# Designing a minibinder for Transmembrane protein 254

Target, Transmembrane protein 254: MAAPMAGGEPFFRRASPFWMSFITVGFTIFGFAVYAPQSVPWYMLGPVGTLTQHLIKNYPAQLYKGFWVAWGIHTVEAVIAAILTGVKNIGGVTRLKWIVQTQLFGLASLYMLILYKPKAKAS

Starting binder: SSFPDPPNQLFAAAFLKDIGLSPKEQKIAMKAFIKYQEKLVKMLNGEDDDDDDDEEYEEDEDLEYPVEDLPLIALLLALHALPVQIIANP

Folding the sequences together gives this model.
Amino acid sequence: MAAPMAGGEPFFRRASPFWMSFITVGFTIFGFAVYAPQSVPWYMLGPVGTLTQHLIKNYPAQLYKGFWVAWGIHTVEAVIAAILTGVKNIGGVTRLKWIVQTQLFGLASLYMLILYKPKAKAS
Amino acid sequence: SSFPDPPNQLFAAAFLKDIGLSPKEQKIAMKAFIKYQEKLVKMLNGEDDDDDDDEEYEEDEDLEYPVEDLPLIALLLALHALPVQIIANP
């Protein structure tokens, strides 16, 4: 039984640690800017902190909208991941991994699923 | 955008290069990204747009991926510019 050559159904690839970290940090900063701006020492974050303080002061409604639009986009991408895993014969726990990773990391996860070629029949 | 390198385009180009697309695939995806970003901005402004008459794909030229996957990635990438556009356009 050639487990390493099992084919495409167990295909799962973790998003790049760089993109996962970037997105996690970005959403964390974004969430604090919207819901707990007093909890972050923005002055310590350099130009990003300066920009964020300006947005918190002058455009809080736009920050609120942008935050939820960003999560909405991730949800749409997670739905696409659910569809693509079904179409590409990825099921079980592996399918759940794709959906969860895509909900959290969006396109940084989903692009790998989009570009994945199921090879169980093609090779 | 009339300037070739707005912040959204720089971010998109970096992402497309980082995910391992060939230069030709990057060109196809970037062309689609610019088009979709313009459409999304027009939709945010309440404008309908009917000038999408040229979608030229470069097929059979060292493409590792189906050509239809590249516009999909580009569309999704353009959607990620929406939060920035909402914040930047109060």

All structures and binding changes described here are computed predictions, not laboratory measurements.

## The helices facing target W19 and L107

Round 1. Binder F11, in helix 1, rests against target W19 and F22. What does the substitution F11→A do?

Result: Predicted binding is essentially unchanged. Alanine makes no steady target contact, so the ring appears dispensable by itself. The starting binder remains the parent sequence, the design on which each round builds.

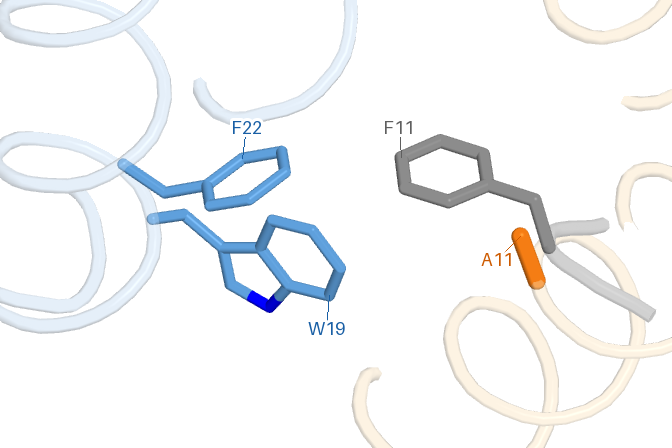
F11→A beside target W19 and F22, with the old side chain gray, the new one orange and target residues blue. The close-ups each come from a single predicted structure, whose polar contacts are dashed; the text counts only contacts that most of the models share.

Round 2. In helix 3, binder L77 lies against target L107. What happens with L77→D?

Result: Predicted binding is greatly reduced, and the parent sequence stays. The binder cannot be placed confidently, probably because burying a charged carboxylate against leucine is costly.

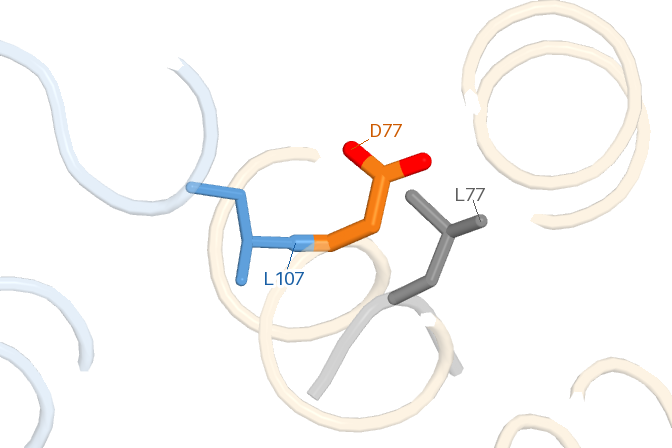
L77→D beside target L107.

Round 3. Binder F15 touches target W19, L107, A108 and Y111; binder D69 meets target I114; and binder I87 reaches target F30, L55, Q62 and L63. How does F15→N/D69→L/I87→M fare?

Result: Predicted binding is sharply reduced, and the variant is dropped. No reliable complex emerges. Replacing the F15 ring with a small polar amide is a plausible cause, though the substitutions are not separated.

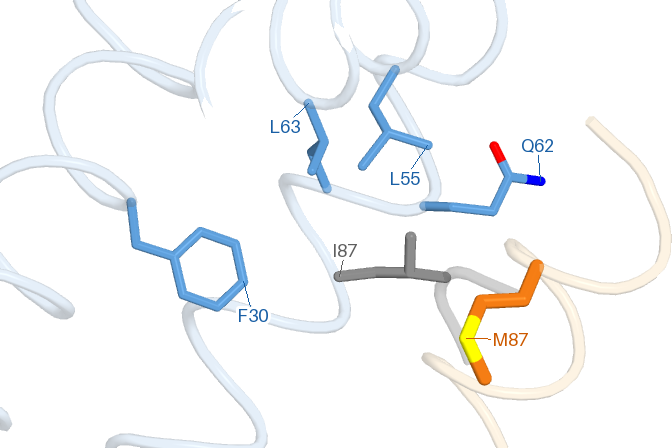
I87→M, overlaid on the earlier design's pose, with target F30, L55, Q62 and L63.

## The interface toward the binder's C terminus

Round 4. Binder P7 in helix 1 has no steady target contact, while P83 in helix 3 sits on target G66, V69, A70 and I73. What follows from P7→L/P83→V?

Result: Predicted binding is improved, and both substitutions enter the parent sequence. L7 stays off the target, and V83 touches target G66 and A70. Proline lacks the backbone NH that helices use for hydrogen bonding, so either replacement may steady its helix. Valine may also suit those small target residues.

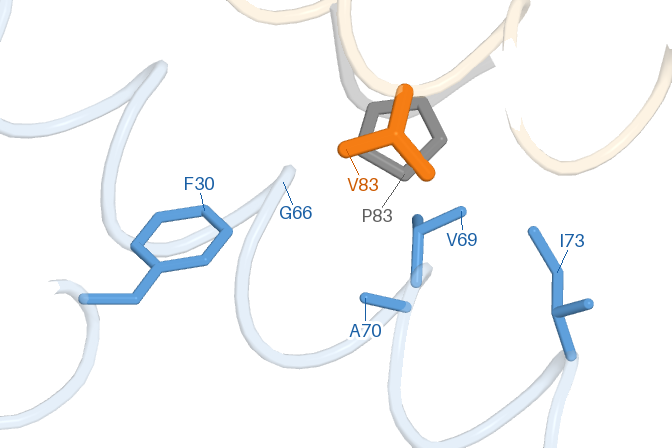
P83→V with target F30, G66, V69, A70 and I73.

Round 5. Binder L79 meets target I73, binder V83 covers target G66 and A70, and binder I87 now touches target F30 and L55. What does L79→E/V83→A/I87→T do?

Result: Predicted binding is reduced, so the parent sequence stands. E79 and A83 only graze the target, and T87 keeps only target F30. Thinner nonpolar packing likely outweighs a backbone hydrogen bond gained between binder E64 and target K117.

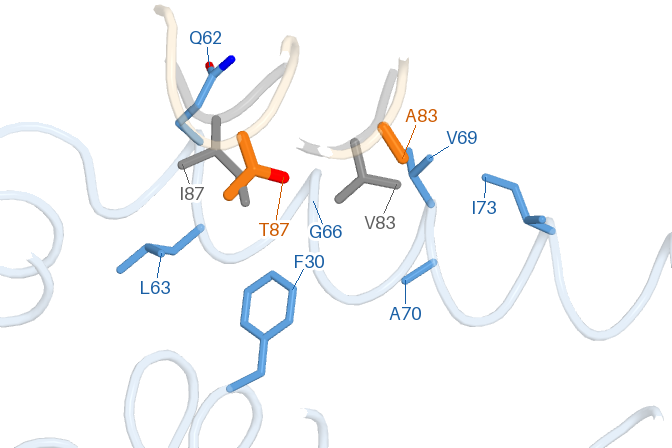
I87→T/V83→A among target residues including F30, V69 and I73.

Round 6. Binder D18 lies against target W19 and hydrogen-bonds to it. In the binder's tail, N89 brushes target Q62 and P90 rests on target Y59. What about D18→K/N89→S/P90→T?

Result: The variant is set aside, with predicted binding greatly reduced. S89 has no steady contact, while T90 touches target Y59 and Q62. K18 still meets target W19 but without the hydrogen bond, and binder F11 loses that tryptophan. Lysine cannot accept a bond from the indole NH, which may contribute.

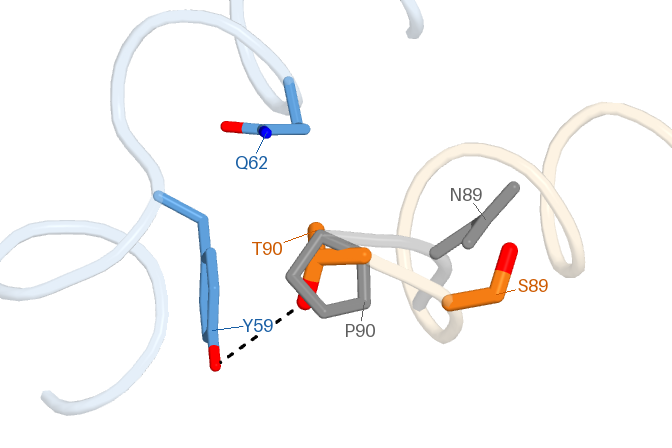
P90→T/N89→S with target Y59 and Q62.

Round 7. Binder loop residue Y65 currently has no steady contact, binder D69 touches target I114 and L115, and binder I86 lies on target K65 and V69. How does Y65→W/D69→Y/I86→N fare?

Result: Predicted binding is strongly reduced, and nothing is kept. The binder's placement becomes uncertain. Crowding by larger rings or the loss of isoleucine's nonpolar surface could be responsible.

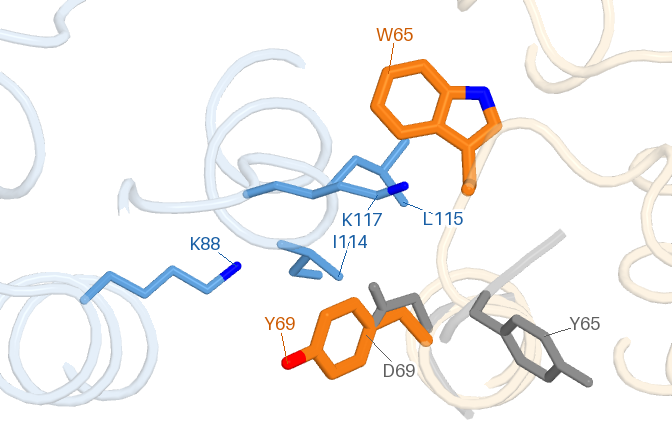
D69→Y/Y65→W with target K88, I114, L115 and K117.

## Helix 2 and the patch around target L107

Round 8. Binder Y36, in helix 2, makes no lasting target contact. What does Y36→F do?

Result: Predicted binding is about unchanged, and the parent sequence keeps tyrosine. F36 also stays off the target, suggesting that the hydroxyl matters little.

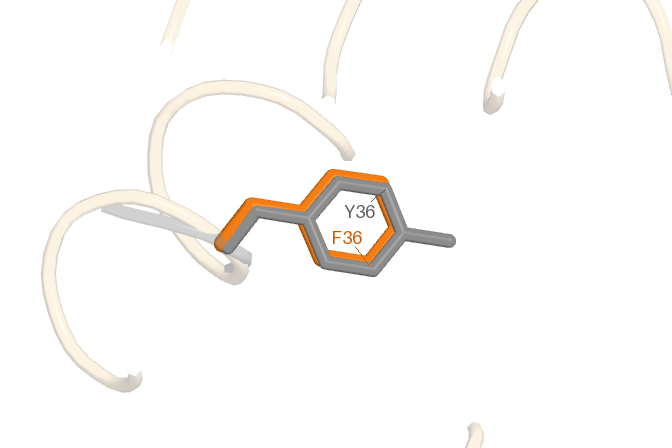
Y36→F, with no target residue close enough to draw.

Round 9. Binder F15 nestles among target W19, L107, A108 and Y111, and binder L79 touches target I73. What comes of F15→L/L79→S?

Result: Predicted binding is greatly reduced, and the pair is discarded. L15 reaches only target W19 and L107, while S79 still meets target I73. Leucine may be too small to replace the ring, and serine offers little nonpolar surface; either could matter.

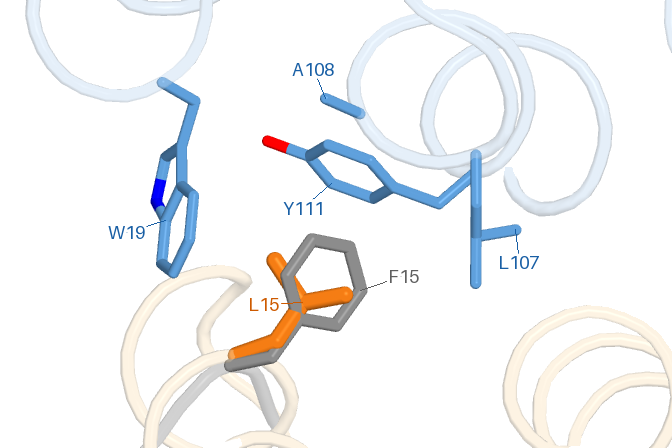
F15→L with target W19, L107, A108 and Y111.

Round 10. Binder I73 touches target I114 and L115, while binder L77 and L79 meet target L107 and the target's own I73, respectively. What happens with I73→Y/L77→M/L79→Q?

Result: The parent sequence stays, as predicted binding is sharply reduced. There is no dependable pose to inspect, but these bulkier, longer or more polar side chains may disrupt the aliphatic face of helix 3.

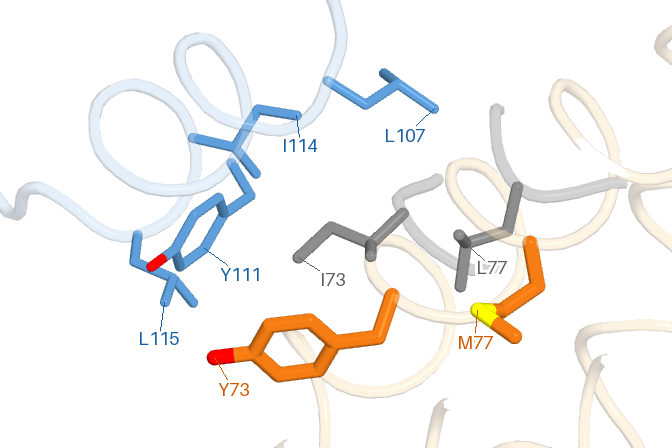
Binder I73→Y/L77→M with target L107, Y111, I114 and L115.

Round 11. Binder loop residue L21 grazes target L115, binder L77 meets target L107, and binder I87 touches target F30 and L55. What does L21→V/L77→V/I87→V do?

Result: Predicted binding is reduced, and the valines are not adopted. V21 and V77 keep the same partners, but V87 loses target F30, and binder D18 no longer packs against target W19. The shorter side chains probably fill the interface less well.

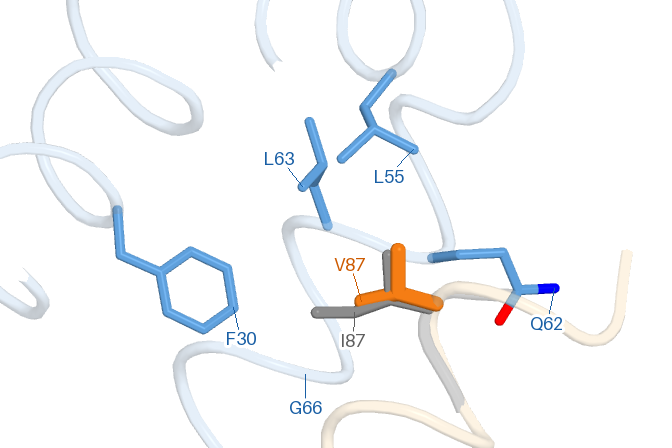
I87→V with target F30, L55, Q62, L63 and G66.

## Helix 1 and the surroundings of the interface

Round 12. Binder L10, in helix 1, has no steady partner on the target. How does L10→A fare?

Result: Predicted binding is effectively unchanged, and L10 stays. Alanine has no steady partner either, consistent with a position outside the interface.

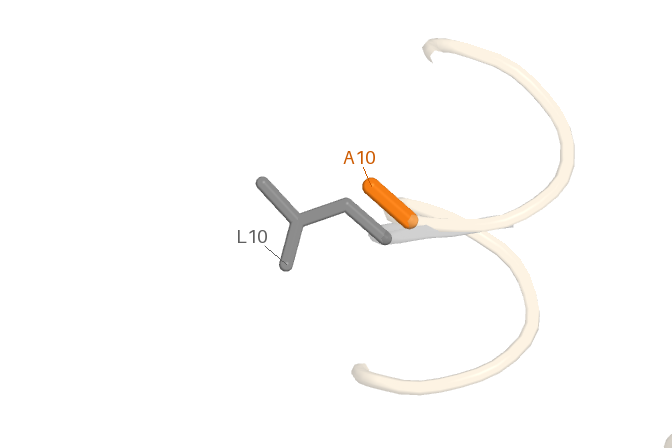
L10→A, with no target residue within drawing range.

Round 13. Binder F11 and D18 both touch target W19, and D18 also hydrogen-bonds to it. What follows from F11→V/D18→I?

Result: Predicted binding is strongly reduced, so neither is kept. V11 loses steady contact, and I18 only brushes target W19. Binder F15 loses target A108, although binder L76 and H80 gain target E77 and L107, respectively. Since F11→A is tolerated, the missing hydrogen bond is the likelier cause, though it is not isolated.

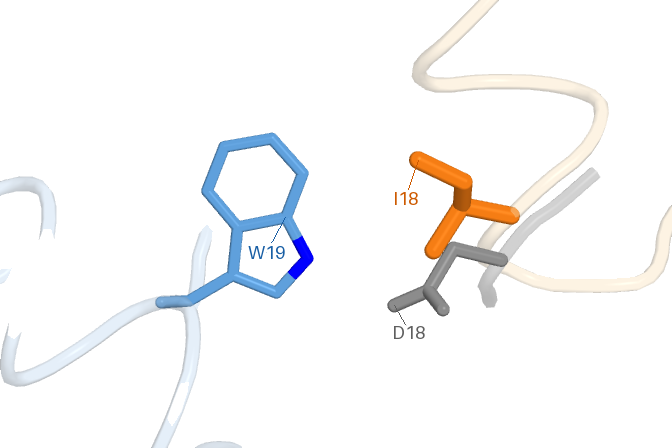
D18→I beside target W19.

Round 14. Binder P4 and D5 in helix 1, and D51 in a loop, all lack steady target contacts. What does P4→A/D5→T/D51→E do?

Result: Predicted binding is improved, and all three join the parent sequence. None of the new residues steadily touches the target, so contacts do not explain the gain. Removing proline might help helix 1 form.

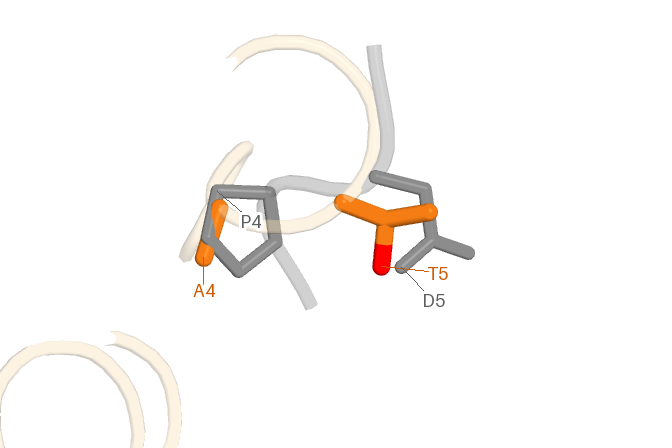
P4→A/D5→T, with no target residue near enough to show.

Round 15. Binder P71 lies early in helix 3, without a steady target contact. What about P71→D?

Result: The substitution is carried forward, with predicted binding improved. D71 stays off the target, but nearby binder I73 gains target Y111. The effect is probably indirect, with the helix settling differently once aspartate replaces proline.

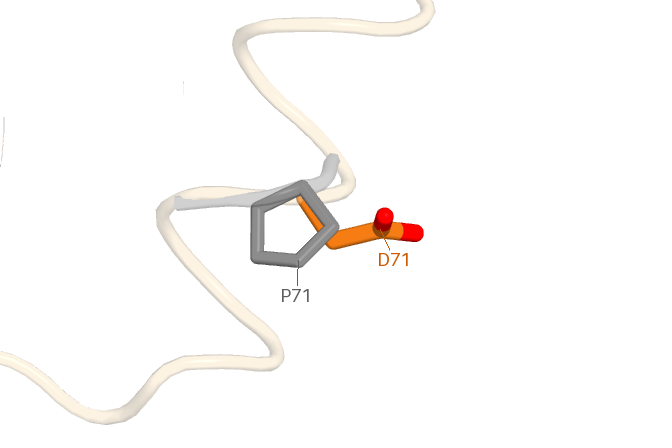
P71→D, with no target residue close enough to draw.

## The target surface from L107 to L115

Round 16. Binder F11 now touches target W19 and F22, binder Y65 meets target L115, and binder D69 meets target I114. How does F11→I/Y65→D/D69→Y fare?

Result: Predicted binding is greatly reduced, and the parent sequence stands. I11 and D65 make no steady contacts, Y69 keeps target I114, and binder I73 loses target Y111. A charge replacing the ring beside target L115, or extra bulk at binder position 69, may unsettle this patch.

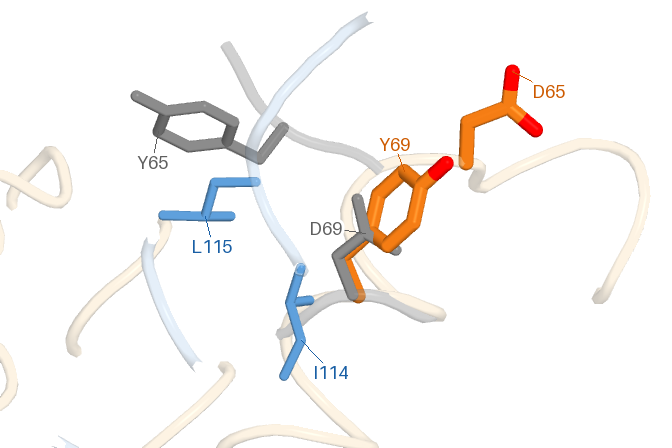
D69→Y/Y65→D with target I114 and L115.

Round 17. Binder Y65 rests on target L115. What happens with Y65→F?

Result: Predicted binding is roughly unchanged, and tyrosine is retained. F65 holds the same contact, which therefore seems to rely on the ring rather than the hydroxyl.

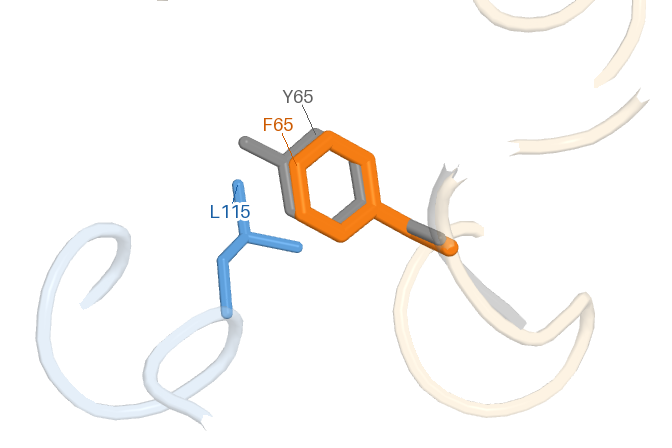
Y65→F beside target L115.

Round 18. Binder L76 and L77 both touch target L107, and binder L79 touches target I73. What does L76→W/L77→P/L79→H do?

Result: Predicted binding is sharply reduced, and the variant is dropped. W76 spreads over target V76, E77, I80, L107 and L110, while P77 and H79 keep the old partners. Binder V83 gains target V69, but binder F15 loses target A108. A proline within the helix or a polar histidine may cost more than the wider contact returns.

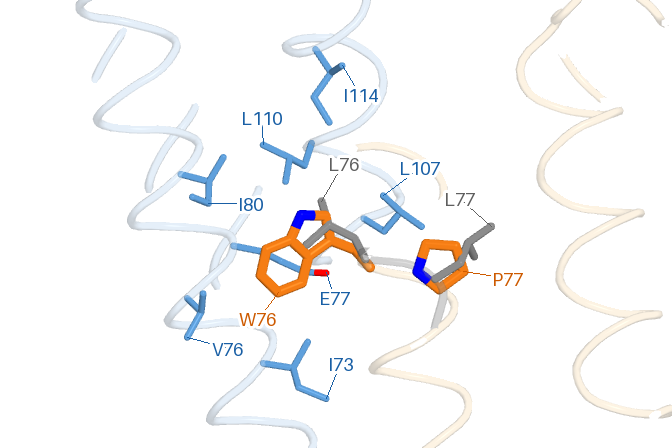
L76→W/L77→P among target residues including V76, E77, I80, L107 and L110.

Round 19. Binder F15 contacts target W19, L107, A108 and Y111, and binder I86 contacts target K65 and V69. What comes of F15→K/I86→F?

Result: Predicted binding is greatly reduced, and neither is adopted. The complex cannot be modelled confidently. A charge in the nonpolar site around binder position 15 is a likely cause, though F86 may also fit poorly.

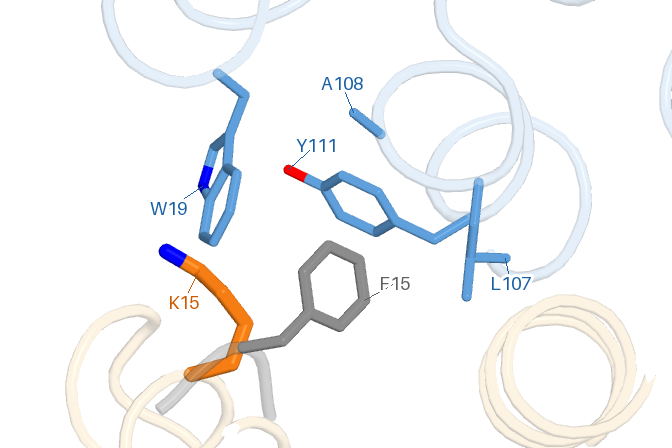
F15→K, overlaid on the earlier design's pose, with target W19, L107, A108 and Y111.

## The whole interface

The best design carries P4→A/D5→T/P7→L/D51→E/P71→D/P83→V. Its predicted binding is greatly improved over the start, and its interface is confidently modelled.

Final binder: SSFATPLNQLFAAAFLKDIGLSPKEQKIAMKAFIKYQEKLVKMLNGEDDDEDDDEEYEEDEDLEYPVEDLDLIALLLALHALVVQIIANP

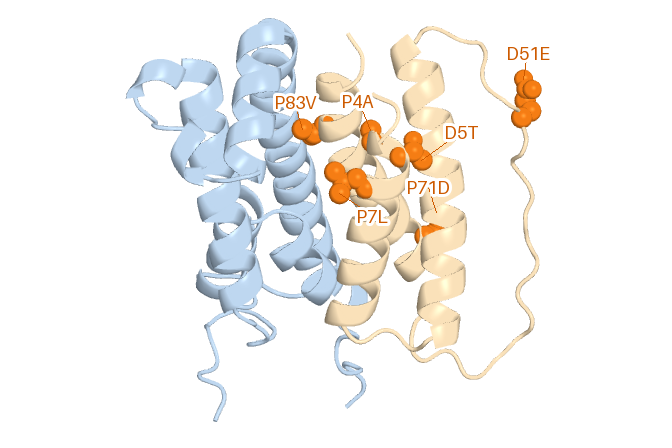
The final complex, with the target pale blue, the binder pale orange and side chains that differ from the start as orange spheres.

The predictions favor a largely nonpolar surface on binder helices 1 and 3. In helix 1, they favor phenylalanine at 15 against target W19, L107, A108 and Y111, and aspartate at 18 to hydrogen-bond with target W19. In helix 3, they favor leucine or isoleucine at 73, 76, 77, 79, 86 and 87, with valine at 83. Most of these preferences are inferred from combined substitutions. Binder H80 hydrogen-bonds to target E77 but is never varied.

Binder positions 10 and 11 tolerate alanine, and 36 and 65 tolerate phenylalanine. Every predicted gain includes replacing a helical proline, usually away from the contacts. The predictions disfavor aspartate at binder position 77, along with combinations that replace F15 or D18, put tyrosine at 69, or make the aliphatic face of helix 3 smaller or more polar.